# A Minibinder Against a TorD Family Chaperone

One glutamate stood out in the binding site of this target, a TorD family molecular chaperone from Neobacillus: a charged side chain set among leucines, an isoleucine and a phenylalanine. The structures and binding outcomes described here were all predicted by computation, and none came from an experiment.

Target sequence: MPPNNKVLEEIRNSANFHGLEEVHEGGKILQHFFGQLTNEQINKEKEEYQRLFIGPGPLAAPPWESYYRSKEKLLFEEWTYQIREQYHQFGLQFIKENKEPDDHLLLELEFMIFLADKSMQEVRPERILELIVSQVNFIEKHLTIWIPFFCAKVIENTKSKLYLGAAMLLEDFLSFDLKSLLELGEALTDV

Starting binder, 85 residues: MTREERVERYKEQLRAFTNDEELVDELVEILERMDEISEDPKVESEQLVAFVAKFIVIKILLKAFGAFSSDSDSILGGGGRLRRR

Folding the sequences together gives this model.
């Protein structure tokens, strides 16, 4: 019987962690997790999600940029408004703007998907380069500042193979993506 | 290298990230277009694949971290938490 979570089932059916197994420890962990996915495991992961990211009480790995950049661990700091402005510059707005912080992990990943998709839709090299620069700026101004610390907190505070593997992959992906974007941007600039 | 050989190489590289053959076919079309508009010999196929494969990796990460959020249905098929202004 298939596991009772459509999002995790989609990952299991569409992602190929075998390609990552040979070169990435997080991929190996995710392969093992999805190879043994059961409804009992899904319930345990839901509880761990609550403990890590939701509450109640002190979160093991708060998923907001401002938590890691603030000396007082406050939300709605200067960086929250800076990222909101980046969304606005691309005609985007968080559906709960002014009610919840704009700098949540899921929002920042959604913005990265938006920029990646937009850059893949372009046909002119100069427009592709502009979007590469936008992605580099977002990664450097926001993601690299806090994501390594967020990933470290997840890795240090969970035994969940889902979140351990995902955090290891996210950390390595960020470094890889920044390097890849800079190299491609340099190559396109010489065209 | 023939076009067929390059397409198969792109597919093989993308299959390291996904079992979704429809997505692989879609991304190969993007790779072919980018290859055509780039005439710089410094642009290697691995750089183009990395540029496209990031889309797969980011989506996996969004789905993994978002699997139990109240917006999980929108992650699968619809609009996200960011909307057009």
């Amino acid at each position: 019987m298939p596991p009772n979570n459509k999002v995790l089932e989609e990952i299991r059916n569409s992602a190929n962690f075998h390609g990552l197994e040979e070169v990435h420890e997080g991929g190996k962990i995710l392969q093992h997790f999805f190879g043994q996915l059961t409804n009992e495991q899904i319930n345990k992961e839901k509880e761990e999600y609550q403990r890590l990211f939701i509450g109640p009480g002190p979160l093991a790995a708060p998923p907001w940029e401002s938590y890691y950049r603030s000396k007082e661990k406050l939300l709605f700091e200067e960086w929250t408004y800076q990222i909101r402005e980046q969304y606005h510059q691309f005609g985007l707005q968080f559906i709960k703007e002014n009610k919840e912080p704009d700098d949540h992990l899921l929002l920042e990943l959604e913005f990265m998907i938006f920029l990646a998709d937009k850059s893949m839709q372009e046909v002119r090299p100069e427009r592709i380069l502009e979007l590469i620069v936008s992605q580099v700026n977002f990664i450097e101004k926001h993601l690299t500042i806090w994501i390594p610390f967020f990933c470290a907190k997840v890795i240090e505070n969970t035994k969940s193979k889902l979140y351990l593997g995902a955090a290891m992959l996210l950390e390595d992906f960020l470094s890889f993506d920044l390097k890849s974007l800079l190299e491609l941007g340099e190559a396109l600039t010489d065209v | 290298m023939t076009r067929e050989e390059r397409v198969e190489r792109y597919k093989e590289q993308l299959r390291a990230f996904t079992n979704d053959e429809e997505l692989v076919d879609e991304l190969v079309e993007i790779l072919e277009r980018m290859d055509e508009i780039s005439e710089d010999p410094k642009v290697e196929s691995e750089q183009l694949v990395a540029f496209v494969a990031k889309f797969i990796v980011i989506k996996i990460l969004l789905k993994a971290f978002g699997a139990f959020s109240s917006d999980s249905d929108s992650i699968l098929g619809g609009g996200g938490r960011l909307r057009r202004r």

The glutamate was the target's E110, which hydrogen-bonded to the backbone of the binder's tail. The binder's helix 3 lay along a largely hydrophobic surface, and the loop after helix 1 met the target's S14 to N16. Replacements always refer to the binder, and each mutant was compared with the parent sequence, the best design up to that point.

## Helices 2 and 3

The mutant with L27I and R33W in helix 2 and F55M in helix 3 was far inferior by the score. All three original residues had touched the target's M120. Now the binder shifted, W33 reaching the target's N-terminus and M55 its I11, R12 and I113. Losing the shared hold on M120 may have been responsible.

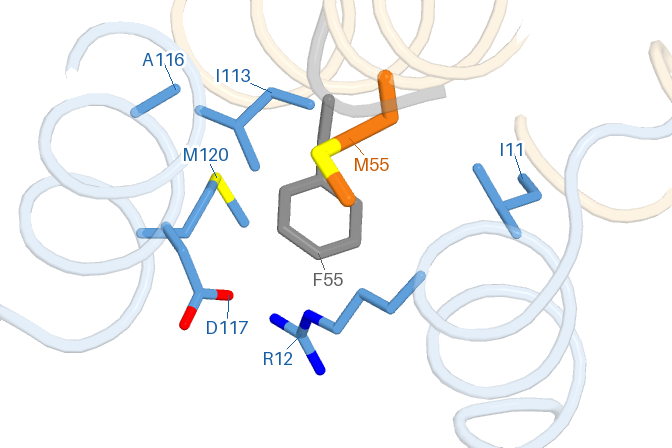
F55M with the target's I11, R12, I113 and M120, the old side chain gray, the new one orange and target residues blue. Throughout, dashed lines are the polar contacts of just the one model drawn; a bond that most other predictions lack is treated as absent in the text.

With L48E, F55M and A64F, all in helix 3, predicted binding was much weaker. M55 still lay against the target's M120, while E48 scarcely reached it. The bulky F64 pressed on the target's L30, F34, L162 and A166, where alanine had made only glancing contact. Crowding could explain why hydrogen bonds to the target's S14 and N16 disappeared.

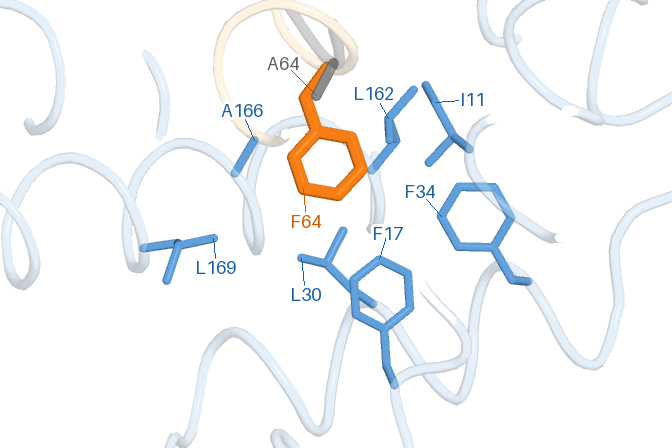
A64F with the target's L30, F34, L162 and A166.

## The loops around helix 3 and its exposed length

V43L and S70E, in the loops before and after helix 3, made predicted binding stronger. Valine had touched the target's A187; the longer leucine also reached L184, plausibly covering more hydrophobic surface. E70 only brushed the target's K96. Neither replacement was tested alone, and both entered the parent sequence.

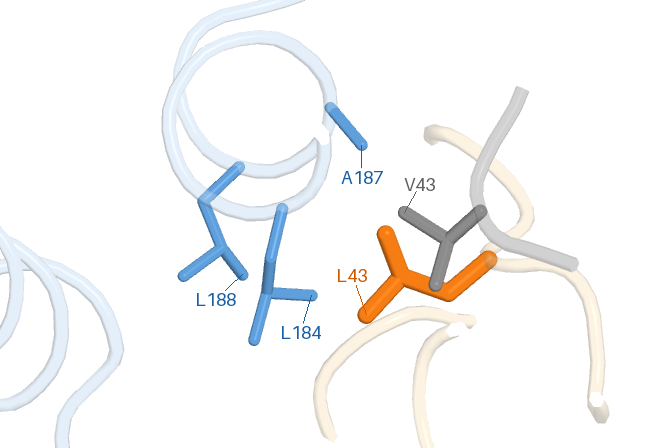
V43L with the target's L184, A187 and L188.

Combining Q47E, F55R and I58Y in helix 3 left the score about level. R55 added a salt bridge to the target's D117 and Y58 a hydrogen bond to D177, both retaining the old packing. However, E47 put a negative charge beside the target's E183, perhaps offsetting those gains. The parent sequence stayed.

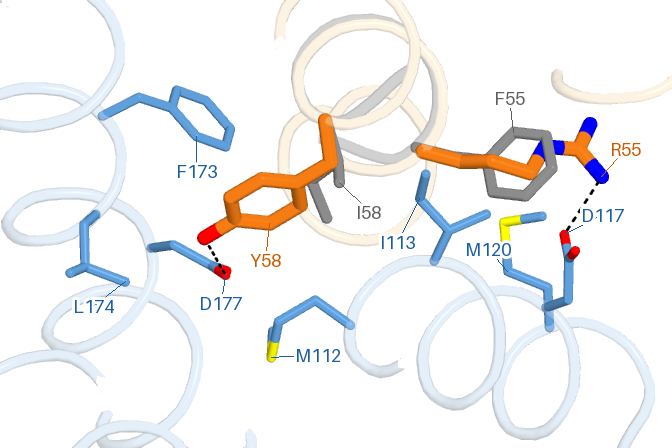
I58Y and F55R with the target's M112, D117, M120, F173 and D177.

Predicted binding became far weaker with A67F and F68R, at the end of helix 3. A67 had fitted against the target's V7 and L8, and F68 among its L8, I42, E45, K46 and Y49. Both sets of contacts largely vanished, with R68 lying instead by the target's N-terminus. This corner seemed to suit a small residue followed by a hydrophobic ring.

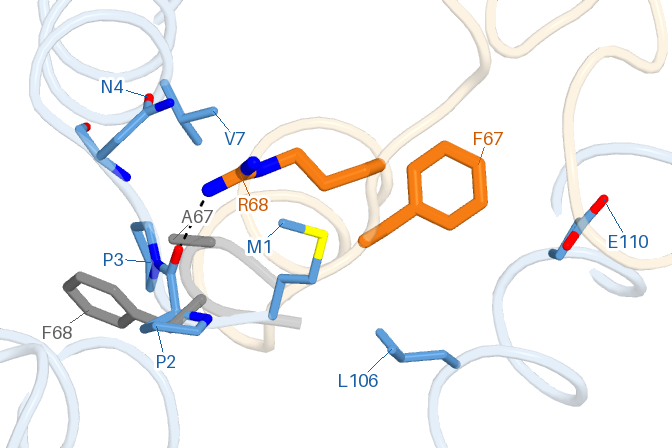
F68R and A67F with the target's M1, P2, V7, L106 and E110, the old binder overlaid on the new pose.

## Helix 1, the tail and the middle of helix 3

The mutant carrying F17L in helix 1, N19D in the next loop and M34V in helix 2 was markedly inferior by the score. Positions 17 and 19 lost their backbone hydrogen bonds to the target's N16 and S14, and V34 no longer reached its L184. Backbone pairing demands precise geometry, which these side chains may have disturbed.

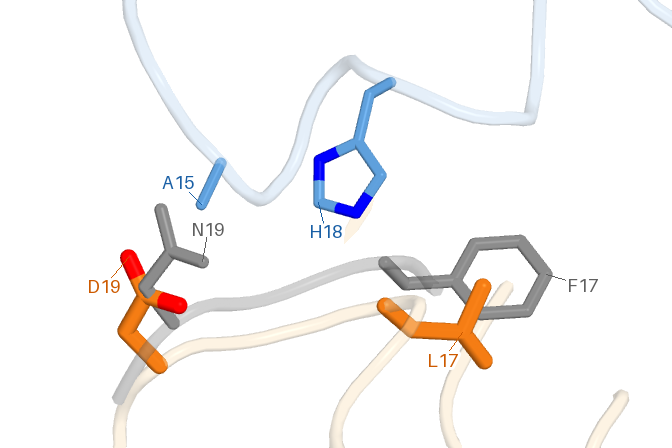
N19D and F17L with the target's A15 and H18, the old binder overlaid on the new pose.

A16K in helix 1, with R81M and R85Q in the tail, hardly altered predicted binding and was not kept. K16 gained a salt bridge to the target's E22. M81 and Q85 preserved the backbone bonds to the target's I95, E110 and G91, suggesting that the tail's hold did not depend on these arginine charges.

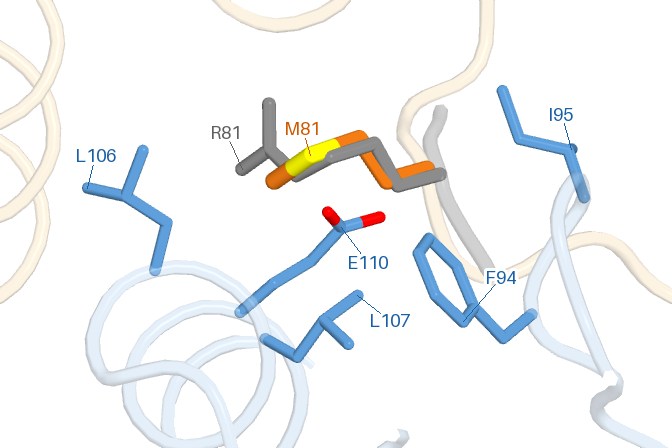
R81M with the target's F94, I95, L107 and E110.

F17G in helix 1, together with Q47I and L62G in helix 3, gave much weaker predicted binding. G17 lost the backbone bond to the target's N16, G62 gave up leucine's packing on L106 and I113, and I47 only grazed L184. Glycine both removes hydrophobic surface and loosens helices, so either glycine could have contributed.

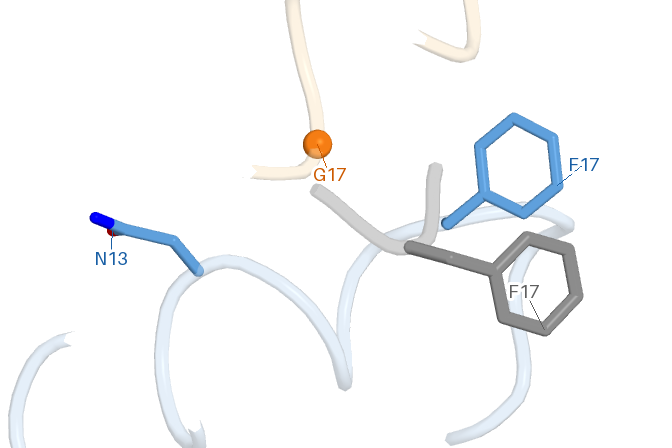
F17G with the target's N13 and F17, the old binder overlaid on the new pose.

The score was essentially unchanged by A16R in helix 1 and F65I in helix 3, and the parent sequence stood. R16 formed a salt bridge with the target's E22. I65 touched the target's L105, L106 and A166 but lost phenylalanine's reach to F53, F150 and Y163. The contacts did not show why this cost so little, though the salt bridge may have compensated.

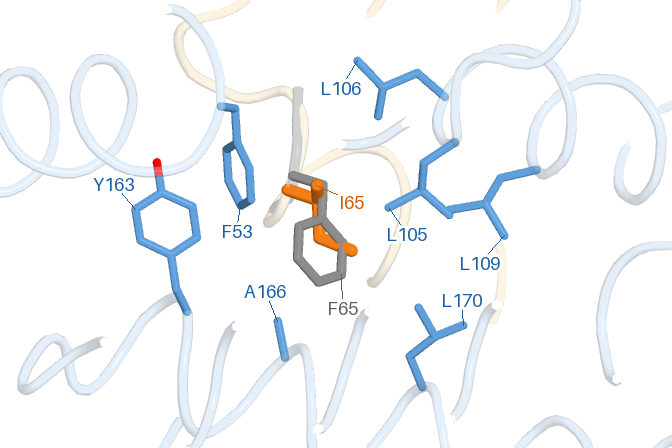
F65I with the target's F53, L105, L106, Y163 and A166.

The mutant with P41K, in the loop before helix 3, and K54R and L62Y within that helix was superior by the score. Where proline had made no lasting contact, K41 hydrogen-bonded to the backbone of the target's L188 and touched V191. R54 kept lysine's bonds to the target's Q135 and D177 and also reached L181. Y62 retained the packing on the target's L106 and I113, added L109, and hydrogen-bonded to E110. A ring tipped with a hydroxyl seemed well matched to a glutamate in hydrophobic surroundings, although no replacement could be credited alone. All three joined the parent sequence.

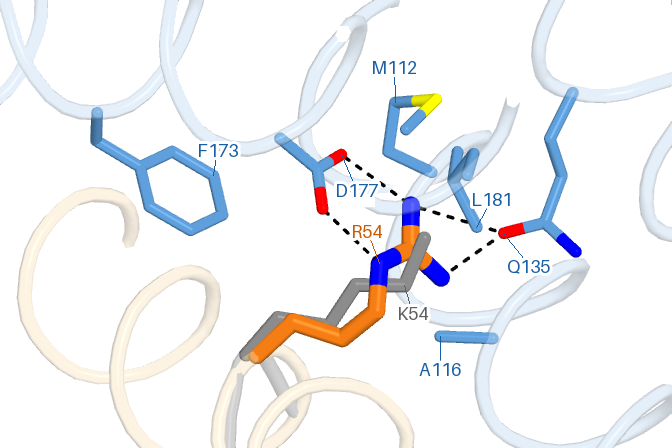
K54R with the target's Q135, F173, D177 and L181.

## The surface around the target's M112 and F173

Predicted binding stayed about the same with R33K in helix 2 and F55Y and I58L in helix 3. K33 lost arginine's hydrogen bonds to the backbone of the target's M120 and E122, while Y55 added contact with I113. L58 covered the target's M112, I113 and F173 just as isoleucine had. None was carried forward.

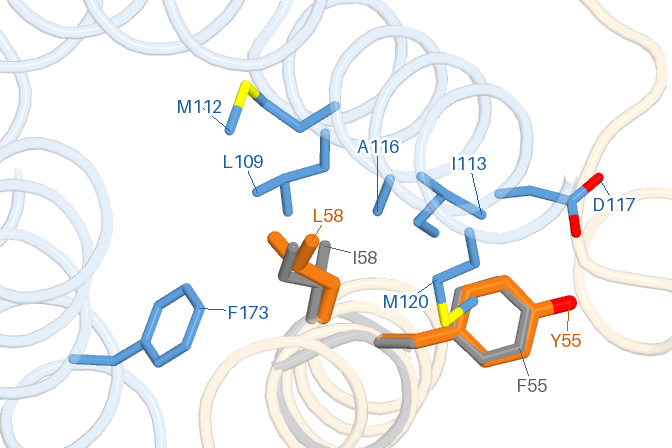
I58L and F55Y with the target's M112, I113, M120 and F173.

Pairing I58L with A16I in helix 1 was likewise neutral by the score. I16 rested on the target's G19 and V23 and bonded to the backbone of L20, where alanine had only skimmed the surface. The extra contact brought no evident benefit, and the parent sequence was retained.

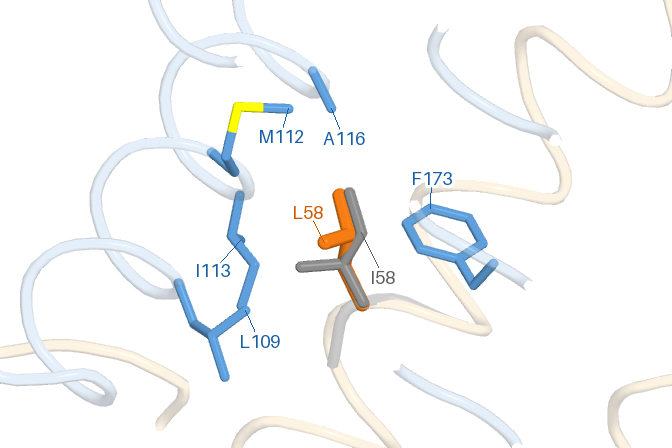
I58L with the target's M112, I113 and F173.

S38T, in the loop after helix 2, was also combined with I58L, leaving predicted binding comparable and the parent sequence in place. Serine had made no persistent contact, and threonine only brushed the target's L184 and L188. L58 again matched isoleucine's contacts, so branching appeared unimportant there.

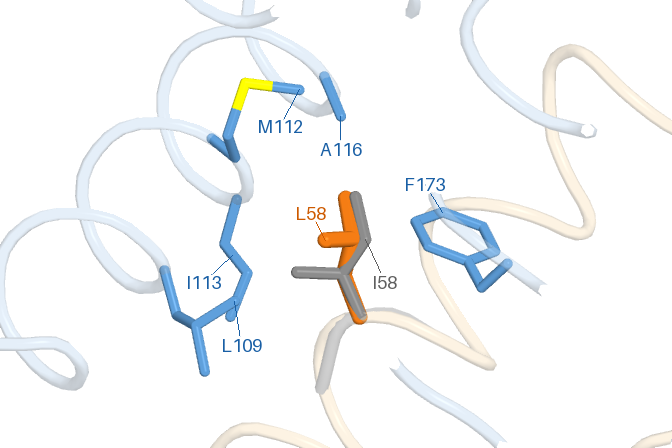
I58L with the target's L109, M112, I113 and F173.

## The margins of the interface

F17Y in helix 1 and I37L in helix 2 made no real difference to the score and were set aside. Y17 kept the backbone bond to the target's N16 and touched L20, while L37 met P125 as isoleucine had. Since the leucine and glycine mutants had lost that bond, an aromatic ring at 17 may have helped to position the backbone.

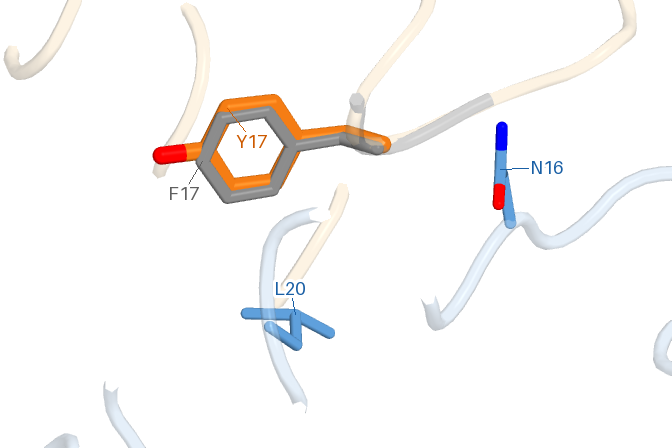
F17Y with the target's N16 and L20.

With A50L in helix 3 and R81Q in the tail, predicted binding held steady, and the parent sequence remained. L50 found no partner beyond alanine's, the target's F176. Q81 preserved the backbone bonds to the target's I95 and E110, again suggesting that the charge was dispensable.

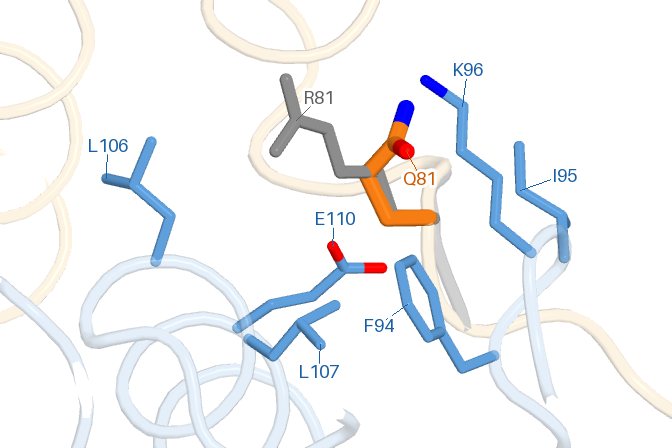
R81Q with the target's F94, I95, L107 and E110.

T18N and N19F, in the loop after helix 1, produced a mutant inferior by the score. Both original residues had hydrogen-bonded to the backbone of the target's S14. N18 bonded to its A15 instead, F19 merely leaned on N16, and the binder's R15 and F17 lost their bonds to N16. The loop had probably slipped out of register, and neither replacement was kept.

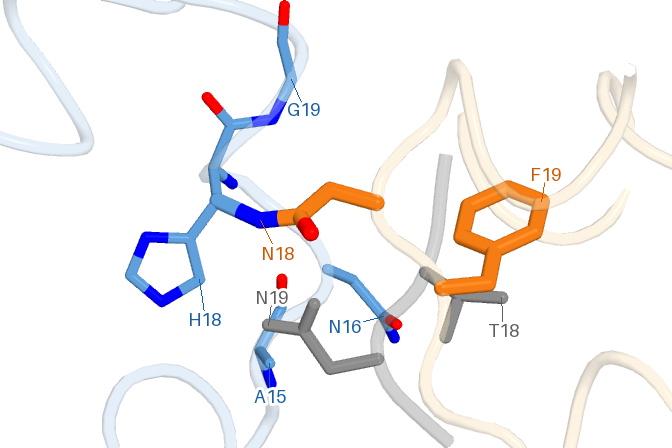
T18N and N19F with the target's A15, N16 and H18, the old binder overlaid on the new pose.

## The whole interface

The best design carried P41K, V43L, K54R, L62Y and S70E. Its interface was modelled with confidence, and its predicted binding was far stronger than that of the starting binder.

Final sequence: MTREERVERYKEQLRAFTNDEELVDELVEILERMDEISEDKKLESEQLVAFVARFIVIKILYKAFGAFSEDSDSILGGGGRLRRR

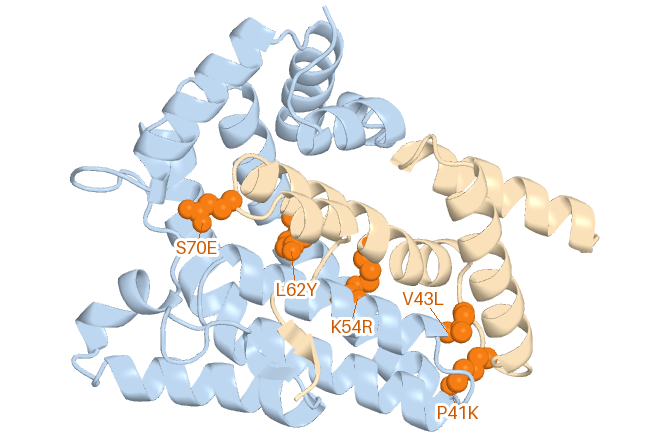
The final complex, with the target pale blue, the binder pale orange and side chains that differ from the start as orange spheres.

The predictions favored a binder whose helix 3 laid hydrophobic side chains along the target, at positions 51, 58, 61 and 65, ending in a small A67 and an aromatic F68. Leucine served as well as isoleucine at 58, and 55 accepted phenylalanine, tyrosine or arginine against the target's M120. The preferred design had tyrosine at 62 for the target's E110, arginine at 54 for its D177, and lysine at 41 and leucine at 43 for its C-terminal end. It also kept an aromatic residue at 17, followed by T18 and N19, and a tail paired with the target's backbone, while positions 16 and 81 tolerated varied side chains.

Because replacements came in groups, the warnings applied to combinations. The predictions disfavored those that put glycine at 17 and 62, added bulk at 64 or 67, removed the ring at 68, pulled helix 2 off the target's M120, or broke the backbone bonds to its S14 and N16.